Recognition of a DUF4394 domain by a designed minibinder

An exposed strand edge beside a largely nonpolar patch poses two chemical problems at once: the backbone offers hydrogen bonds that demand precise alignment, while the neighbouring side chains present an uneven surface to cover. The target here, a DUF4394 domain-containing protein from Alphaproteobacteria, has such a site.

Target sequence: MPAQDPFQLYQRGASAPAADAFSITPNDGTDLATAARAIYVGGGGDLAVVTLGGTSITFVSVAAGSVLPCSVARVLATNTTATDIVGLV

Starting minibinder, 65 residues: SPDYYEDMTKALESIAKEMNIDDEIEIETDKGGATMTKNKDNSITIRLDGESWEDFLEYLLELAS

Predicted starting complex, target first:
């Protein structure tokens, strides 16, 4: 039984509740099926993404429980050490 | 409501586009600082010091406007 549901955390803390949320497996070669409007990180670490506009960005040392306010088309496996990554839509 | 996160994303993309390879930008705010580096492969690395990502991007958006 999980001690904390990451979707519950988002629902309580979000100023604009997500219409949906989905787990992300980082993948260098494949865009997300639905672009994320924001990214939740449950396990802290580095997070490498490609933004909607095509810019590759690595956010270094993202804290566990953080929501990144960045619209993302792809989460890269290379350079990502963060875990429990959830896309918000 | 306006897509606040999309606006913050566009501000990041715009700054990244103007940076040259190996550029490093240090941004200091009342709430902390950040370093952005443009790597040889045109990717960006961002490291925060003492801020939340939302607070940092909000300041960046204000500075760009």
């Amino acid at each position: 039984m999980p001690a904390q549901d990451p979707f519950q955390l988002y629902q309580r803390g979000a100023s604009a509740p997500a219409a949906d949320a989905f787990s992300i497996t980082p993948n260098d070669g494949t865009d997300l099926a639905t672009a994320a409007r924001a990214i939740y990180v449950g396990g802290g670490g580095d997070l490498a993404v490609v933004t909607l506009g095509g810019t590759s960005i690595t956010f270094v040392s993202v804290a566990a429980g953080s929501v990144l306010p960045c619209s993302v088309a792809r989460v890269l496996a290379t350079n990502t050490t963060a875990t429990d990554i959830v896309g918000l839509v | 409501s306006p897509d606040y996160y999309e606006d913050m994303t566009k501000a990041l993309e715009s700054i990244a586009k103007e940076m040259n390879i190996d550029d490093e930008i240090e941004i200091e705010t009342d709430k902390g600082g950040a370093t952005m580096t443009k790597n040889k492969d045109n990717s960006i690395t961002i490291r925060l010091d003492g801020e939340s990502w939302e607070d940092f991007l909000e300041y960046l958006l204000e500075l760009a406007s």

The binder's third strand pairs with target S56, T58 and V60 through the backbones of I44 and I46. Its first helix runs across target P69, S71, T51 and I57, its second helix sets W53 against target F59, V62 and L68, and its D3 forms a salt bridge with target R37. All structures and binding outcomes here are predicted by computation, and none has been measured. Each mutant carries substitutions in the template, meaning the best binder so far, and is compared with it.

1. P to L at position 2 and L to F at position 57 leave predicted affinity about the same. L2, in the opening loop, reaches target R37, and the ring at 57 extends the second helix's contact from target P69 to F59 and C70. The added packing brings no clear advantage, and the starting design remains the template.

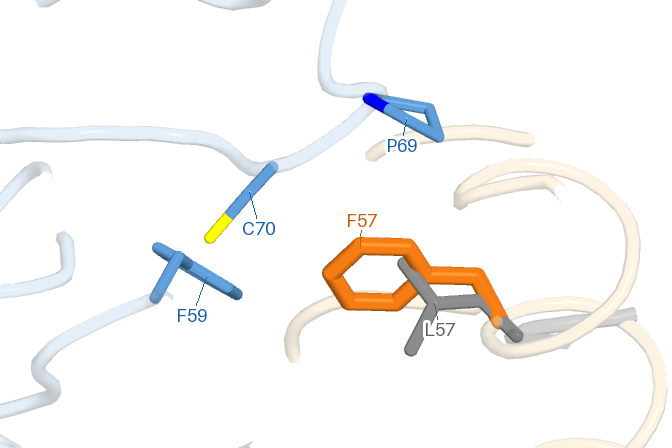
L to F at position 57 beside target F59, P69 and C70, with the old side chain gray, the new one orange and target residues blue. Throughout, dashed lines are the polar contacts of just the one model drawn; a bond that most other predictions lack is treated as absent in the text.

2. With A to T at position 16, I to E at 44 and L to Y at 57, the mutant ranks worse. All three positions keep their contacts, although binder E13 stops packing against target T51. Placing a carboxylate against nonpolar target I57 is one plausible cost.

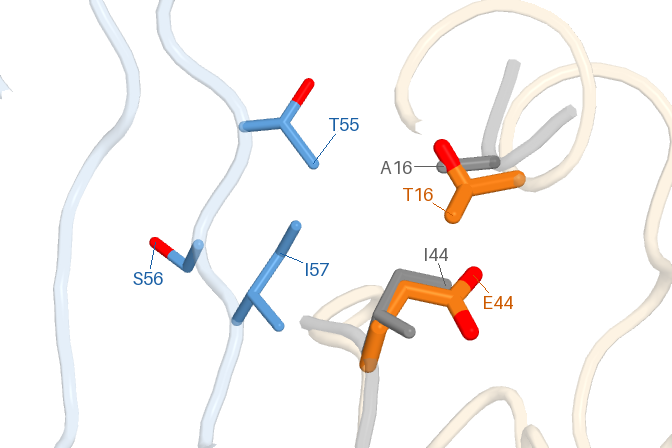
I to E at position 44 and A to T at 16, with target T55, S56 and I57.

3. T to S at position 9 and E to R at 54 make little difference to the ranking. Serine still touches target S71 but loses the hydrogen bond to its backbone and the packing on T51, while binder R54 leaves target P69. These losses appear tolerable here.

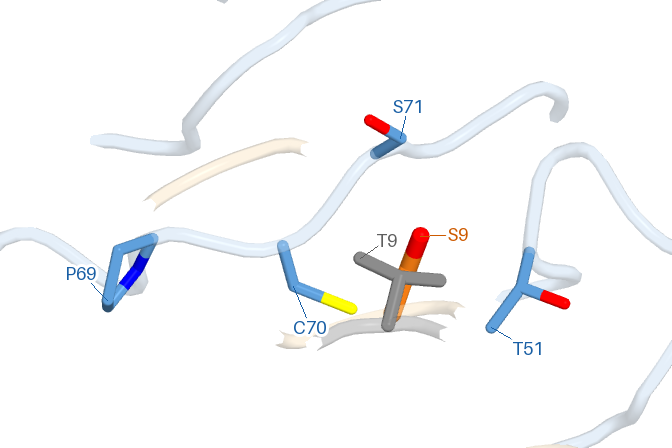
T to S at position 9, near target T51 and S71.

4. A mutant with Y to N at position 5, E to I at 6 and L to Y at 61 is about as likely to bind, by the model. In the first helix, N5 trades contact with target A38 for packing on R37 and a hydrogen bond to its backbone. Binder positions 6 and 61 remain peripheral.

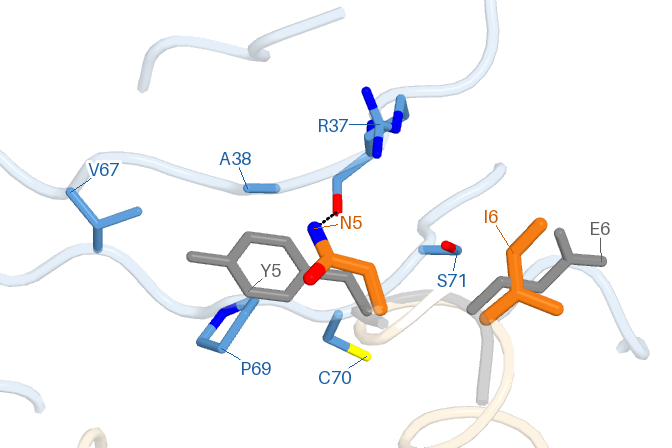
Y to N at position 5 and E to I at 6, with target R37, A38, P69 and S71.

5. Y to F at position 5 with L to F at 57 also ranks level with the template. The first ring adds target R37 to its contacts, and the second adds target F59 and L68. Broader coverage again seems insufficient by itself.

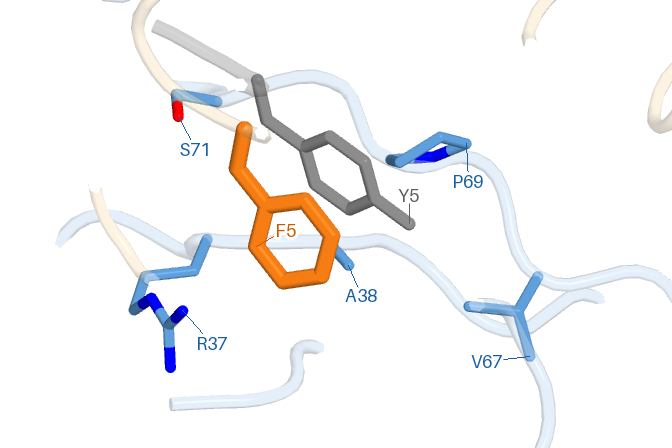
Y to F at position 5, beside target R37, A38 and P69.

6. After A to V at position 16 and I to L at 44, predicted affinity is essentially unchanged. Valine rests on target T55, which alanine only grazes. Leucine preserves the strand pairing and the contact with target I57, as suits an exchange between similar hydrocarbons.

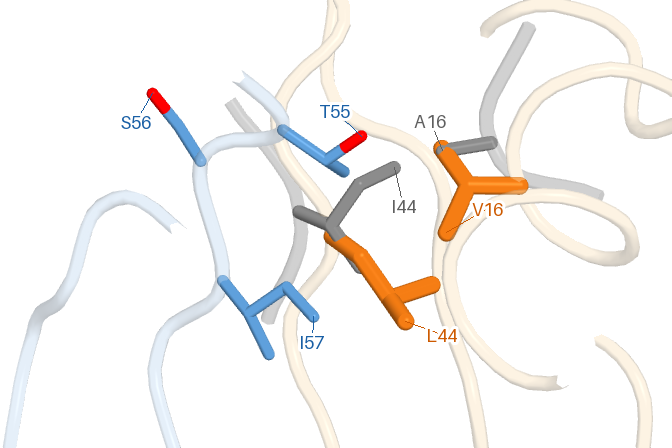
I to L at position 44 and A to V at 16, with target T55, S56 and I57.

7. D to N at position 3 and L to F at 57 give no clear change in rank. The salt bridge to target R37 disappears, while the ring again gains target F59 and C70. Either the bridge matters little or the two effects cancel.

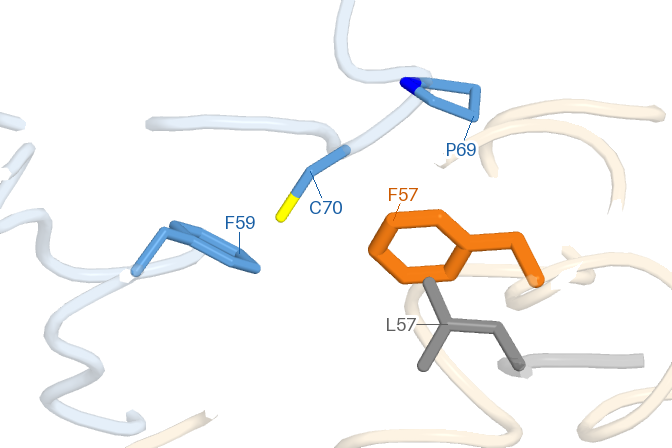
L to F at position 57, against target F59, P69 and C70.

8. Combining Y to N at position 5, S to T at 43 and L to F at 57 gives higher predicted affinity, and this mutant becomes the template. N5 hydrogen-bonds to the backbone of target R37, T43 keeps the contact with target S56, and F57 spans target F59, P69 and C70. Both N5 and F57 appear in earlier neutral mutants, so the gain may come from T43 or from the combination.

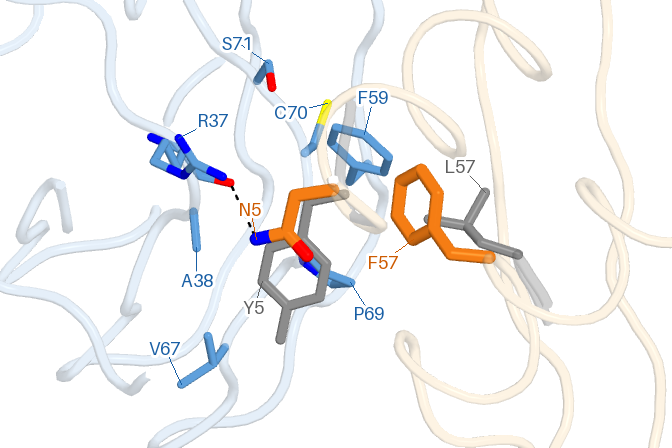
Y to N at position 5 and L to F at 57, with target R37, F59, P69 and C70.

9. S to N at position 1, E to H at 13 and T to Y at 45 are expected to make a weaker binder. Histidine keeps the hydrogen bond to the backbone of target G53 but exchanges T51 for T55. Tyrosine gains packing on target T58 and V60 and a hydrogen bond to N79, while position 1 stays free. Losing target T51 may outweigh these additions.

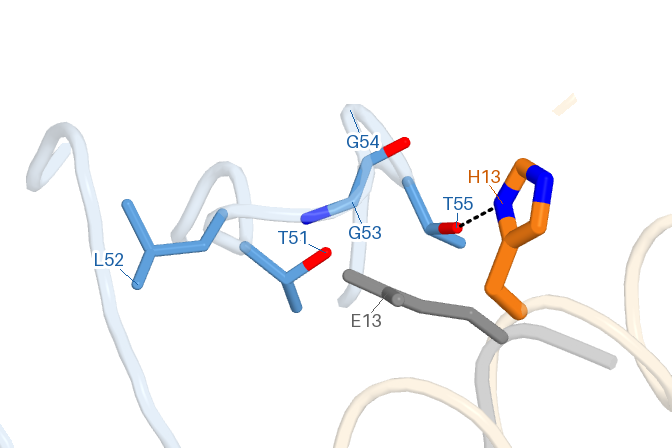
E to H at position 13, near target T51, G53 and T55.

10. N to Y at position 5, M to K at 8 and T to S at 43 rank about even with the template, which is retained. Tyrosine replaces the hydrogen bond to target R37 with packing, and lysine touches target P69 as methionine does. With two substitutions of mutant 8 reversed, neither N5 nor T43 looks indispensable.

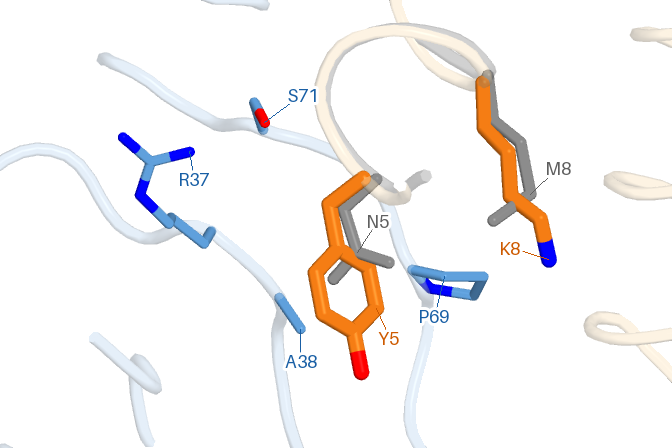
N to Y at position 5 and M to K at 8, with target R37, A38 and P69.

11. With P to L at position 2, D to E at 3 and G to T at 33, predicted affinity is far higher, and all three enter the template. Unlike proline, L2 lies against target A18 and R37. E3 only brushes target R37, and T33 has no lasting contact, though threonine may steady the binder's second strand. Since L2 also appears in the neutral mutant 1, it cannot simply take the credit.

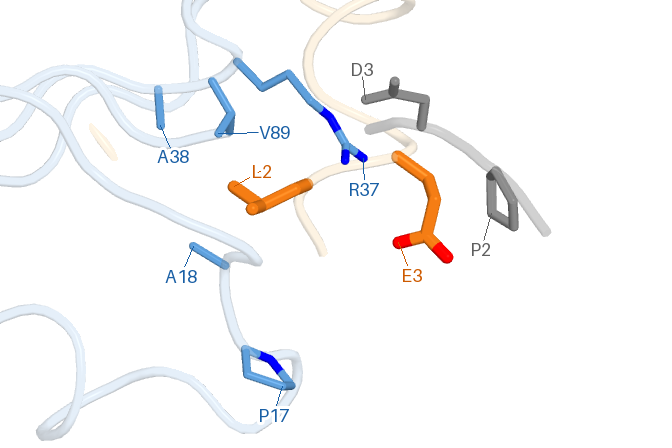
P to L at position 2 and D to E at 3, near target A18 and R37, with the old binder overlaid on the new pose.

12. L to M at position 12, E to D at 13 and F to Y at 57 rank far worse. M12 exchanges target F59 for C70, and the shorter D13 hydrogen-bonds to target T51 and T55 but no longer packs against T51. Y57 loses all of phenylalanine's steady contacts, and binder W53 loses target V62. A hydroxyl may be hard to accommodate on this nonpolar patch, although any of the substitutions could contribute.

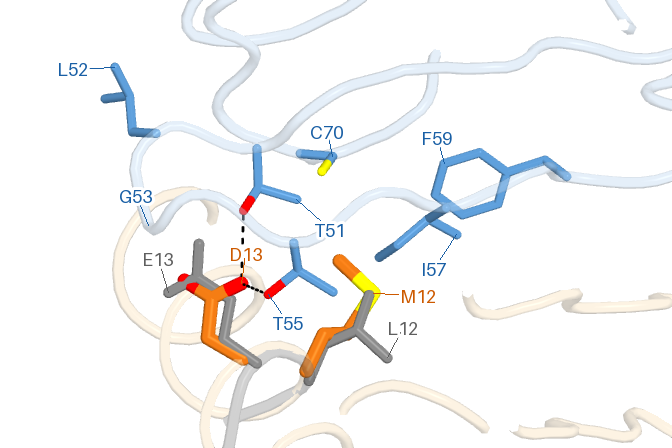
E to D at position 13 and L to M at 12, with target T51, T55, F59 and C70.

13. E to V at position 13 and A to D at 16 make the mutant far less likely to bind, by the model. Valine's side chain cannot hydrogen-bond to target T51 or G53, and aspartate brings a charge against target T55. The binder shifts, its N5 parting from target R37 and P69 and its T9 from target T51, which suggests that E13 helps to position the whole helix.

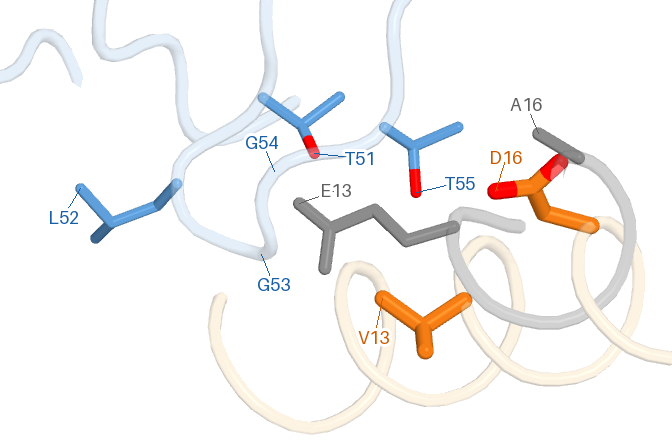
E to V at position 13 and A to D at 16, beside target T51, G53 and T55.

14. The mutant with D to G at position 22 and E to M at 51 ranks better and becomes the template. Neither position, in the first strand and a loop respectively, holds a target contact before or after. Binder W53 gains a hydrogen bond to the backbone of target V60, so the benefit may be indirect.

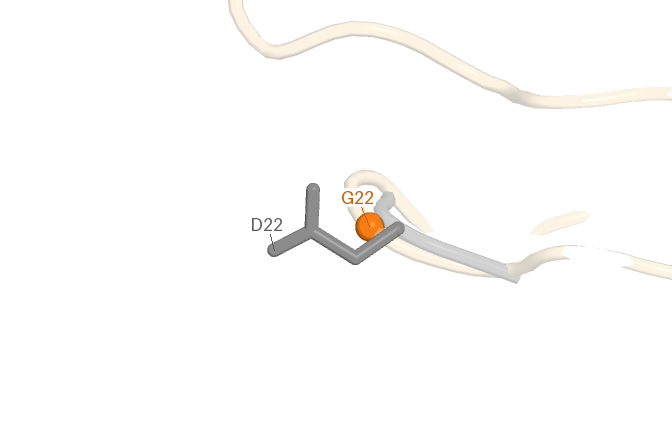
D to G at position 22, with no target residue near enough to show.

15. Predicted affinity is lower after M to L at position 8, T to N at 9 and I to S at 44. Binder L8 and N5 both draw away from target P69, and N9 keeps target S71 but loses T51. S44 maintains the strand pairing without covering target I57. The combined loss of packing is a likely cause.

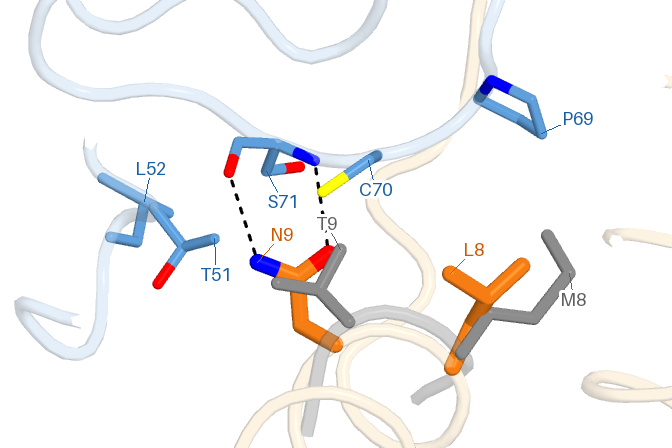
T to N at position 9 and M to L at 8, with target T51, P69 and S71.

16. K to R at position 10, K to A at 40 and I to V at 46 leave the ranking much as it is. The first two lie outside the interface. Valine keeps the backbone pairing but falls short of target I57 and F59, and binder W53 loses its bond to target V60. The contacts do not explain why this costs so little.

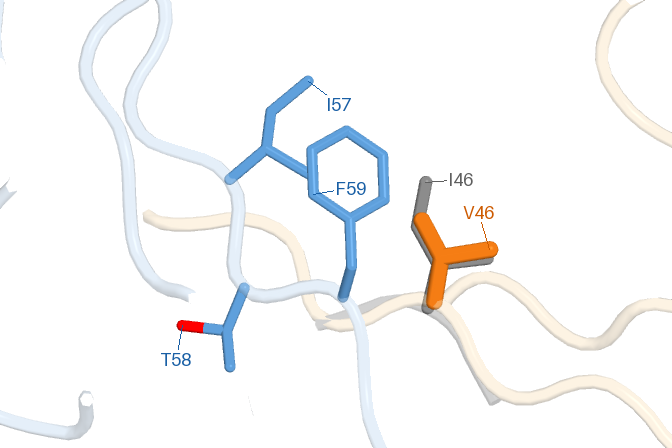
I to V at position 46, beside target I57, T58 and F59.

17. With I to T at position 44 and F to Y at 57, the mutant is expected to be a far weaker binder. T44 stays paired but loses target I57, Y57 retains only target P69, and binder W53 loses its bond to target V60. As in mutants 2, 12 and 15, added polarity at these positions seems ill matched to the nonpolar surface.

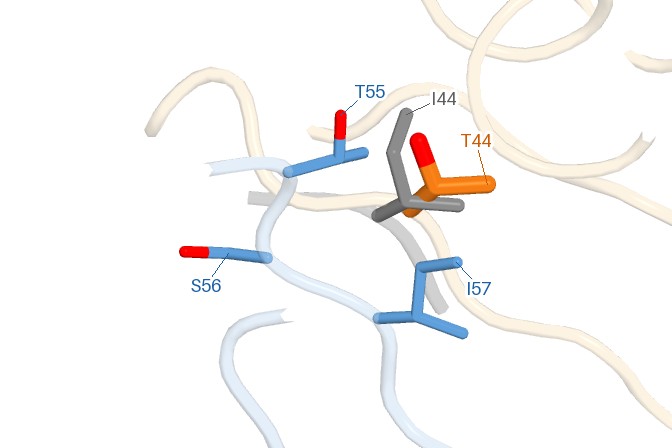
I to T at position 44, near target T55, S56 and I57.

18. E to S at position 6, T to H at 43 and T to N at 45 produce no appreciable change in predicted affinity, so the template stands. Histidine adds hydrogen bonds to target S56 and T58 and packing on I57, while the other two positions remain marginal. The new bonds may merely replace bonds to water.

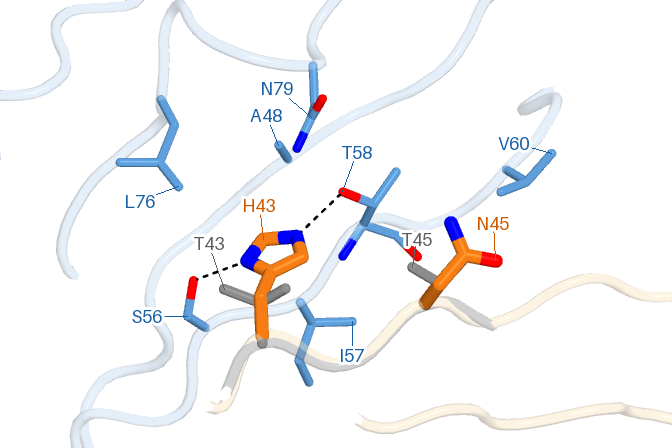
T to H at position 43 and T to N at 45, with target S56, I57, T58 and V60.

The best design is mutant 14, which also carries the substitutions of mutants 8 and 11. It ranks far better than the start, and its interface is predicted with confidence.

Final sequence: SLEYNEDMTKALESIAKEMNIGDEIEIETDKGTATMTKNKDNTITIRLDGMSWEDFFEYLLELAS

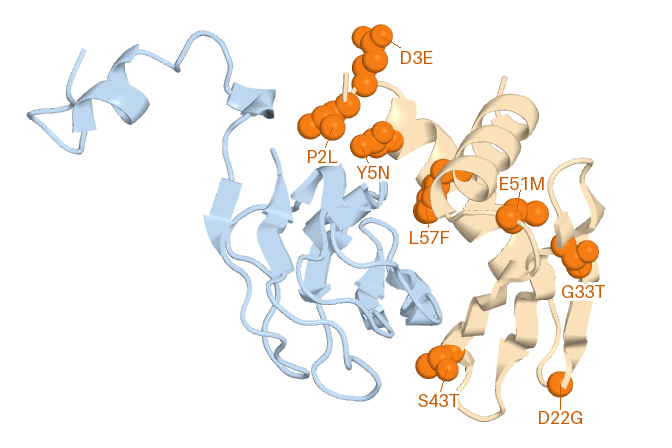
The final complex, with the target pale blue, the binder pale orange and side chains that differ from the start as orange spheres.

The predictions favor a binder that pairs its backbone at positions 44 and 46 with the target's strand edge and covers the adjoining patch with nonpolar side chains. That means isoleucine or leucine at 44 against target I57, with L12, W53 and F57 gathered around target F59. Position 46 tolerates valine, and 43 accepts several polar residues. On the first helix, the predictions favor glutamate at 13, which both packs against and hydrogen-bonds to target T51 and G53, while positions 5, 8 and 9 allow some variety around target P69 and S71. Leucine at 2, beside target R37, accompanies the largest gain, though substitutions outside the interface may also matter.

The choices to avoid are a polar residue at 44, tyrosine at 57 and replacement of E13. None is tested alone, but every mutant carrying one has lower predicted affinity.